The starting design is an 86-residue helical minibinder for which modelling finds no reliable position on its target, a DUF1249 domain-containing protein from Gammaproteobacteria. Every structure and every verdict on binding here comes from computation, not measurement.

Target sequence: MLGSGYRLWHGEAPRSFAGLMAVYESNYRRLLVLAPGLDTLEAAVSRVPGCLDLHLRVLERHRYTTLLHLTYYFDEPGGGLRADPDLTIRVYHDARQAEAVACTRPQRGGGEGCTLAGRWRMNRFLEKWLAYCLAQGHGFPPAARPRRARLAAADPAVP

Starting binder sequence: SKKEFKALMKELEEAKEMYDSVKAEIAKAEEEAEEEGDDEELADKIEDLYFLLFDLFQKIFFLAKQLRKVAEESGGSDDDDYFFSQ

Folding the sequences together gives this model.
């Protein structure tokens, strides 16, 4: 029985700091299931028949954080508005947390995500969206990593 | 078949009507959320509506592809392409 883990899901108060941290931890775990090779990804598309295409793009990679973009891209029937989600996600590697920080429109997303309640809403949405994508069978499998390229970047004679 | 095509058209129209209704409900709920601020139940409602919208759009997309397939099998070529405008 996984009682302690299950209790964390039920014991955290909505829109509390502890609840938000629990959501960030959940988002990290789901993101790694979705993209297990995140440490080497730059851009990828996940395509599942009958589902919207899911796009992932790494925007910045730093020593302790990664900033990435996750979105659905599509045109509505009749040539209408593109419907998003379109989220920028910051991954804190040592803390094992992932946070939805802003939309792609900086003026609109930045102010609304600053409060605890705003961050809660955004990250609860990301949590549900990641679960939704995983349930549909989305994933970004890791690319084969050439061992010689990792060990000796100046050695082009790899088998 | 003609019966299959007509059934798919009916399903597509119903899904489109539901899609438009859910979009309107989201717009109404988001406007209400700006007025009330920290309503957890309203935030959960909005999130659930967005996932319903995604399900409906995927259903519409699937039905439109099936209709195109059925129309092509019947040899008719003046299909209604406005759902395939991408």
């Amino acid at each position: 029985m996984l009682g302690s883990g299950y209790r964390l899901w039920h014991g955290e108060a909505p829109r509390s700091f502890a609840g938000l941290m629990a959501v960030y931890e959940s988002n990290y775990r789901r993101l790694l299931v979705l993209a297990p090779g995140l440490d080497t990804l730059e851009a990828a598309v996940s395509r599942v028949p009958g589902c919207l295409d899911l796009h992932l793009r790494v925007l910045e990679r730093h020593r302790y954080t990664t900033l990435l973009h996750l979105t659905y891209y599509f045109d509505e029937p009749g040539g209408g508005l593109r419907a998003d989600p379109d989220l920028t996600i910051r991954v804190y590697h040592d803390a094992r947390q992932a946070e939805a920080v802003a939309c792609t429109r900086p003026q609109r997303g930045g102010g609304e995500g600053c409060t605890l309640a705003g961050r809660w809403r955004m990250n609860r949405f990301l949590e549900k969206w990641l679960a939704y994508c995983l349930a549909q069978g989305h994933g970004f499998p890791p690319a084969a990593r050439p061992r010689r390229a990792r060990l000796a970047a100046a050695d082009p004679a790899v088998p | 078949s003609k019966k299959e095509f007509k059934a798919l058209m009916k399903e597509l129209e119903e899904a489109k009507e539901m899609y438009d209704s859910v979009k309107a409900e989201i717009a109404k709920a988001e406007e209400e959320a700006e007025e009330e601020g920290d309503d957890e139940e309203l935030a959960d409602k909005i999130e659930d509506l967005y996932f319903l919208l995604f399900d409906l759009f995927q259903k519409i997309f699937f039905l439109a592809k099936q209709l195109r397939k059925v129309a092509e099998e019947s040899g008719g070529s003046d299909d209604d392409d406005y759902f395939f405008s991408q």

Each design makes replacements in the working design, the best binder so far.

## Design 1: positions 50 and 58

Introduce p.Tyr50Phe/p.Gln58Phe and what you get is a decline in predicted binding. Both replacements remove polar groups from the binder's second helix, but neither binder docks reliably, so contacts cannot explain the loss. The starting design stays.

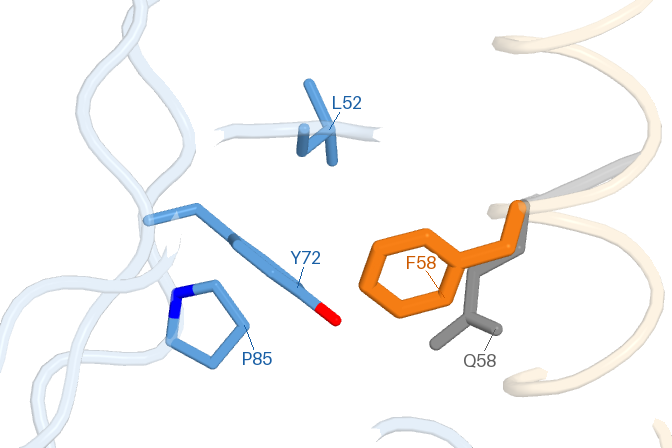
Here p.Gln58Phe appears with target Leu52, Tyr72 and Pro85, the old binder overlaid on the new pose (old side chain gray, new orange, target residues blue). Dashes in these pictures mark polar contacts in a single prediction; the discussion ignores those that don't recur across predictions.

## Design 2: positions 38 and 40

With p.Asp38Gln/p.Glu40Met, the binder is predicted to bind about as strongly as the working design. Gln38, in a loop, only grazes target Ala117, and Met40, in the second helix, finds no lasting partner. Neither is kept.

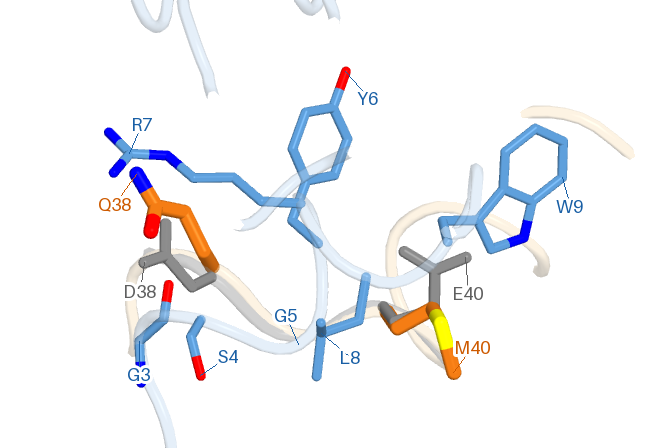
The old binder is overlaid on the new pose to show p.Asp38Gln/p.Glu40Met with target Gly3 through Trp9.

## Design 3: positions 44 and 47

Should p.Asp44Ala/p.Glu47Asn be made, recognition of the target is expected to continue essentially unaltered. The second helix sheds acidic groups but gains little: Ala44 makes no consistent contact, and Asn47 merely brushes target Trp9 and Arg121. The starting design stays.

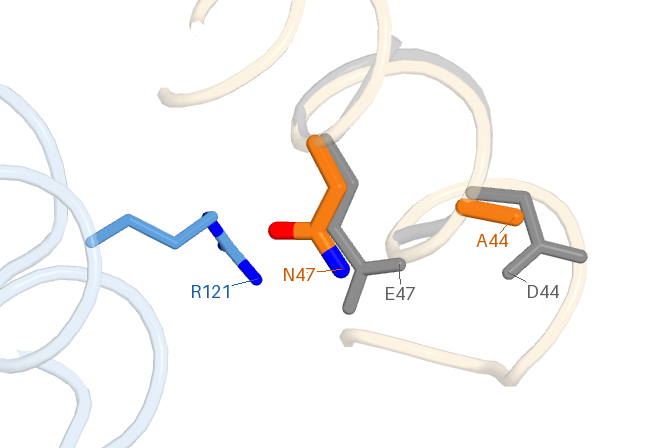
Target Arg121 is drawn with p.Asp44Ala/p.Glu47Asn, the old binder overlaid on the new pose.

## Design 4: position 47

Introduce p.Glu47Leu and you get a large improvement in predicted binding. The binder now has a defined position, with Leu47 against Arg124, Phe125 and Lys128 of a target helix. Leucine probably suits the aromatic ring and the hydrocarbon stems of the basic side chains better than glutamate or asparagine does. This becomes the working design.

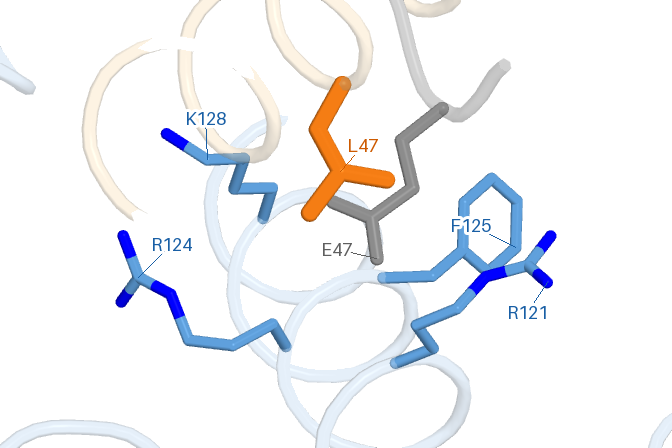
The replacement p.Glu47Leu is shown with target Arg121, Arg124, Phe125 and Lys128.

## Design 5: position 58

With p.Gln58Asn, the binder is predicted to bind far more weakly than the working design. Gln58 lies against target Leu52 and hydrogen-bonds to its backbone and to target Tyr132. Asparagine, one methylene shorter, may fall short in this arrangement. Docking becomes uncertain, and the replacement is dropped.

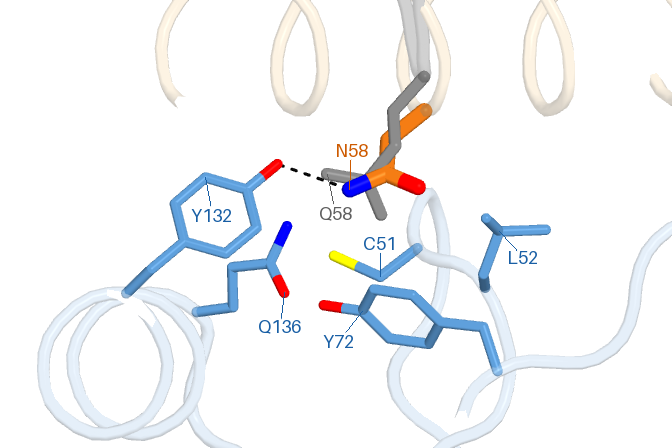
Target Cys51, Leu52, Tyr72, Tyr132 and Gln136 accompany p.Gln58Asn.

## Design 6: positions 38, 50, 54 and 58

Should p.Asp38Glu/p.Tyr50Lys/p.Phe54Tyr/p.Gln58Asn be made, recognition is predicted to improve. Glu38 keeps the salt bridge to target Arg15 and adds packing, while binder position 50 remains without a partner. Tyr54, in the second helix, retains phenylalanine's contacts with target Leu52, Tyr72 and Tyr132, reaches target Phe74, and hydrogen-bonds to target Asp84.

The binder shifts, loosening the hold of its Phe61 and Phe62 on the target's Gly50–Leu52 loop, and Asn58 now bonds to the backbone of target Gly50. The shift may explain why asparagine, harmful alone, is tolerated here. All four are carried forward, their contributions unresolved.

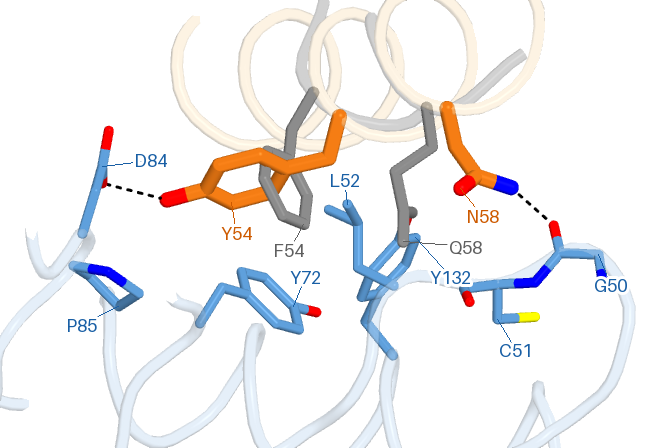
The pair p.Phe54Tyr/p.Gln58Asn appears with target Gly50, Leu52, Tyr72, Asp84 and Tyr132.

## Design 7: positions 48, 51, 54 and 58

Introduce p.Asp48Glu/p.Phe51Asp/p.Tyr54Phe/p.Asn58Glu and the result is a steep decline in predicted binding, with no dependable docking. Previously, binder Asp48 pairs with target Lys128, and Phe51 nestles among target Phe125, Lys128, Trp129 and Tyr132. Burying a carboxylate in that aromatic patch is plausibly costly, although losing the Tyr54 hydroxyl and Asn58 amide may also matter. None is kept.

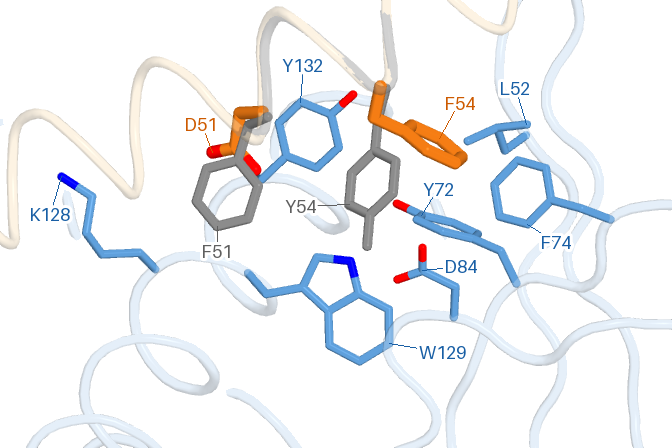
The variant is overlaid on the earlier pose to show p.Phe51Asp/p.Tyr54Phe with target Tyr72, Asp84, Lys128, Trp129 and Tyr132.

## Design 8: positions 19 and 33

With p.Tyr19Lys/p.Ala33Glu, both in the first helix, the binder is predicted to bind more strongly than the working design. Position 19 has no regular partner before or after, whereas Glu33 makes a salt bridge to target Arg121 that alanine cannot. This is a likely contributor, though other contacts also rearrange: Tyr54 trades target Leu52 for Trp129, and Asn58 bonds to target Tyr72. Both replacements are kept.

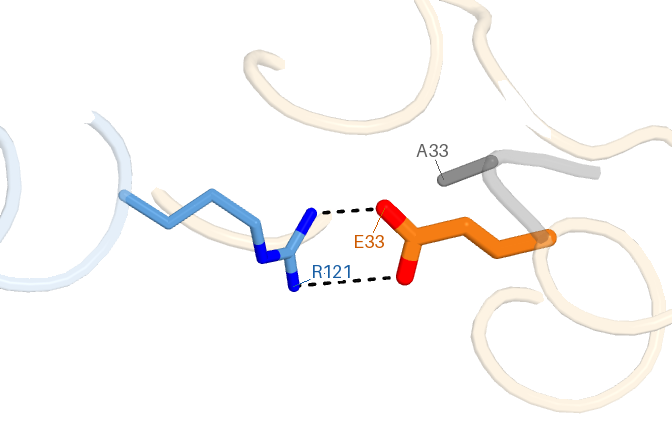
The replacement p.Ala33Glu is drawn with target Arg121.

## Design 9: positions 44 and 54

Should p.Asp44Thr/p.Tyr54Ser be made, recognition is expected to deteriorate sharply. Threonine cannot reproduce Asp44's salt bridge to target Arg124, and serine lacks the ring that spans target Tyr72, Asp84, Phe125, Trp129 and Tyr132. Either loss could explain why the binder no longer settles into place. The working design stands.

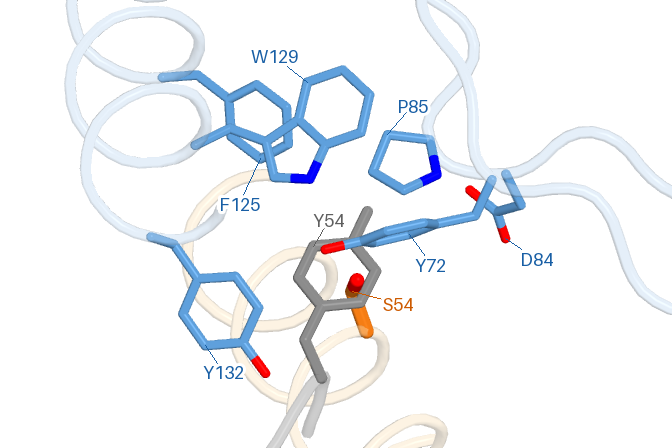
Target Tyr72, Asp84, Phe125, Trp129 and Tyr132 are shown with p.Tyr54Ser.

## Design 10: positions 54 and 57

Introduce p.Tyr54Leu/p.Phe57Met and you get a large decline in modelled binding. Leu54 still meets target Tyr72 and Tyr132 and adds Pro85, but gives up Phe125, Trp129 and the hydrogen bond to Asp84. Met57 keeps phenylalanine's contact with target Phe74 and adds target Leu52. Hydrophobicity alone seems insufficient to replace this aromatic pair, which is retained.

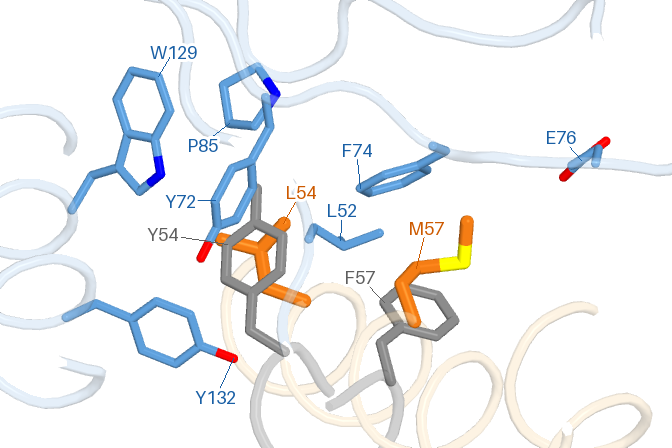
The pair p.Tyr54Leu/p.Phe57Met appears with target Leu52, Tyr72, Phe74, Pro85 and Tyr132.

## Design 11: positions 33, 47, 51 and 55

With p.Glu33Tyr/p.Leu47Gly/p.Phe51Trp/p.Asp55Gly, the binder is predicted to bind far more weakly, and its placement becomes uncertain. The replacements remove the charge facing target Arg121, the leucine against target Phe125 and the aspartate bonded to target Tyr132. Glycines may also destabilize the helix, and tryptophan may crowd Phe51's site. All are discarded.

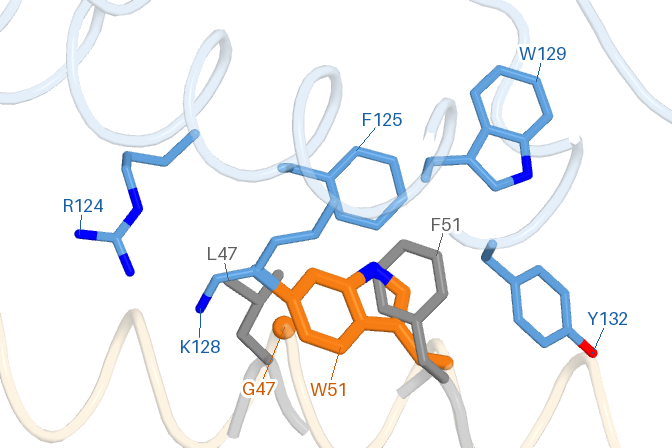
Target Arg124, Phe125, Lys128, Trp129 and Tyr132 accompany p.Leu47Gly/p.Phe51Trp.

## Design 12: positions 43 and 48

Should p.Ala43Met/p.Asp48Asn be made, recognition is predicted to improve. Where Ala43 scarcely reaches target Arg121, methionine extends from the second helix across target Trp120, Arg121 and Arg124, probably burying more nonpolar surface. Asn48 exchanges the salt bridge to target Lys128 for a hydrogen bond. The pair enters the working design.

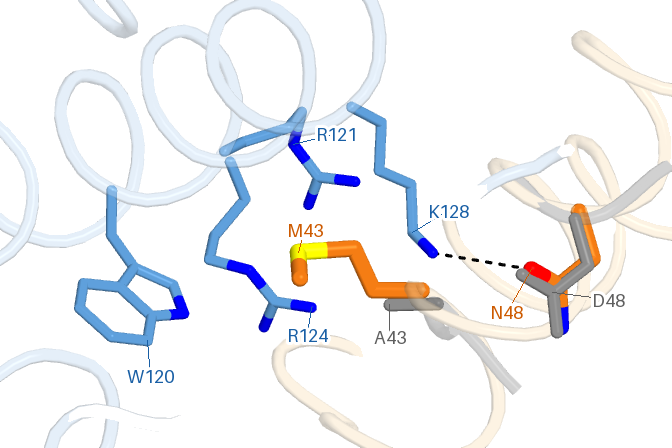
The pair p.Ala43Met/p.Asp48Asn is drawn with target Trp120, Arg121, Arg124 and Lys128.

## Design 13: positions 61 and 83

Introduce p.Phe61Ala/p.Phe83Leu and what follows is a large drop in predicted binding. Phe61 covers the target's Gly50, Cys51 and Leu52, which alanine fails to engage. Binder loop position 83 has no persistent contact either way, so losing the ring at 61 is the likelier cause. Neither replacement is kept.

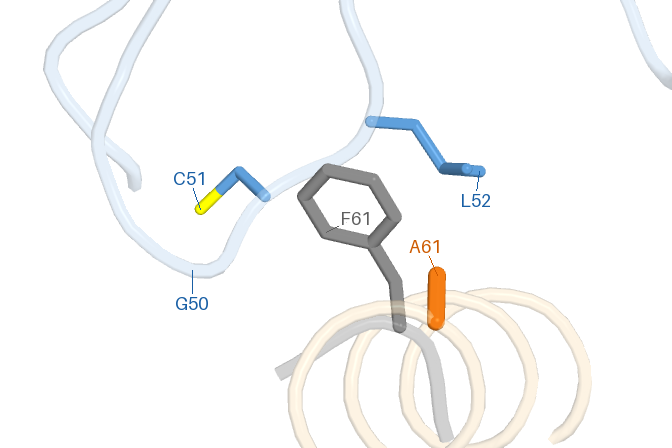
The replacement p.Phe61Ala appears with target Gly50, Cys51 and Leu52.

## Design 14: position 51

With p.Phe51Met, the binder is expected to bind about as strongly as the working design. Methionine meets the same target residues, Phe125, Lys128, Trp129 and Tyr132, suggesting that nonpolar bulk matters more here than aromaticity. Phe51 stays.

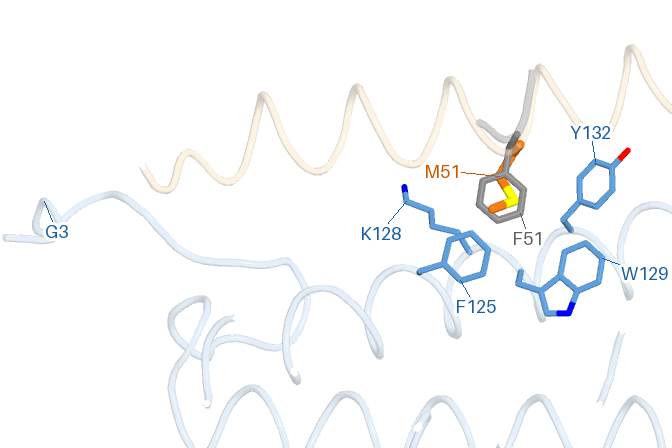
Target Phe125, Lys128, Trp129 and Tyr132 are shown with p.Phe51Met.

## Design 15: positions 47, 48, 61 and 62

Should p.Leu47Phe/p.Asn48Asp/p.Phe61Val/p.Phe62Arg be made, recognition is predicted to deteriorate. Phe47 adds target Arg121 to leucine's contacts, Asp48 restores the bridge to target Lys128, and Arg62 still touches target Gly50. Val61, however, loses the target loop as alanine does, again suggesting that this position needs reach. The set is dropped.

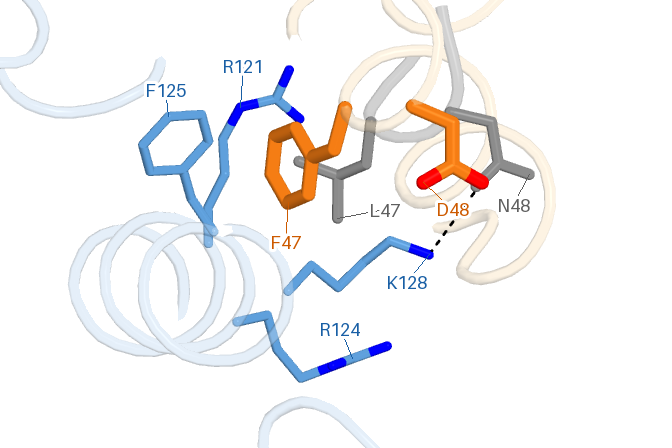
The pair p.Leu47Phe/p.Asn48Asp appears with target Arg121, Arg124, Phe125 and Lys128.

## Design 16: positions 38 and 52

Introduce p.Glu38Asp/p.Leu52Tyr and you get no appreciable shift in predicted binding. The shorter acid leaves target Arg15 and Ala117 to pair with target Arg121, apparently an even trade. Binder position 52 has no stable partner in either form. The working design stands.

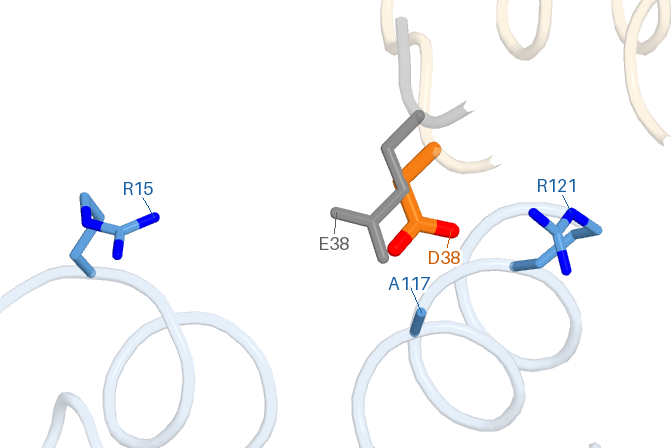
Target Arg15, Ala117 and Arg121 accompany p.Glu38Asp.

## Design 17: positions 47 and 54

With p.Leu47Trp/p.Tyr54Arg, the binder is predicted to bind more weakly than the working design. Trp47 adds contact with target Arg121, while Arg54 forms a salt bridge to target Asp84 but abandons target Phe125, Trp129 and Tyr132. The binder shifts, and its Glu33 loses the bridge to target Arg121. The new contacts seemingly fail to repay these losses, and neither replacement is kept.

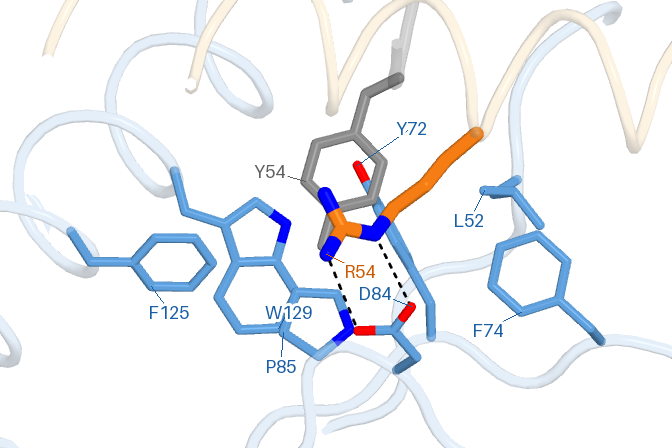
The replacement p.Tyr54Arg is drawn with target Tyr72, Phe74, Asp84, Pro85, Phe125 and Trp129.

## What the predictions favor

Design 12 is the best overall, with a confidently modelled interface and far better predicted binding than the start. It carries p.Tyr19Lys/p.Ala33Glu/p.Asp38Glu/p.Ala43Met/p.Glu47Leu/p.Asp48Asn/p.Tyr50Lys/p.Phe54Tyr/p.Gln58Asn.

Final binder sequence: SKKEFKALMKELEEAKEMKDSVKAEIAKAEEEEEEEGEDEELMDKILNLKFLLYDLFNKIFFLAKQLRKVAEESGGSDDDDYFFSQ

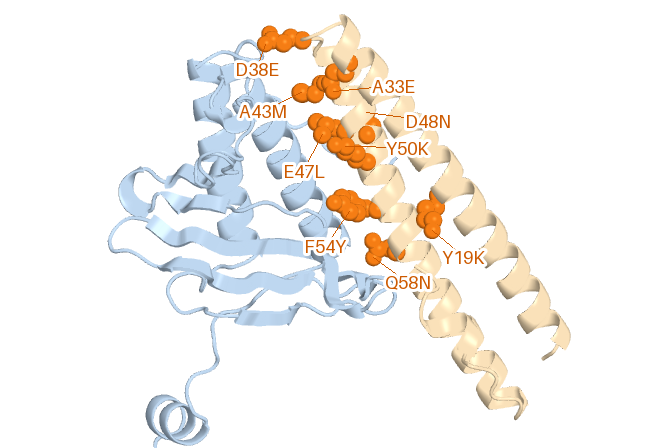
The final complex shows the target in pale blue and the binder in pale orange, with side chains that differ from the start as orange spheres.

The predictions favor a nonpolar stripe on the binder's second helix, laid along the target helix from Trp120 to Tyr132: methionine at 43, leucine at 47, and phenylalanine or methionine at 51. Only Leu47's benefit is shown in isolation. Further along, they favor Tyr54, which joins aromatic packing to a hydrogen bond with target Asp84, Phe57 against target Phe74, and a large ring at 61 over the target's Gly50–Leu52 loop. Binder position 58 suits an amide, whose preferred length appears to depend on how the binder sits.

Around this core, acids at binder positions 33, 38, 40 and 44 complement target Arg15, Arg121 and Arg124, while Asn48 and Asp55 hydrogen-bond to target Lys128 and Tyr132, respectively. Judging from combined replacements, the predictions argue against glycine in the contact helix, charge at binder position 51, small side chains at 61, and giving up the tyrosine at 54.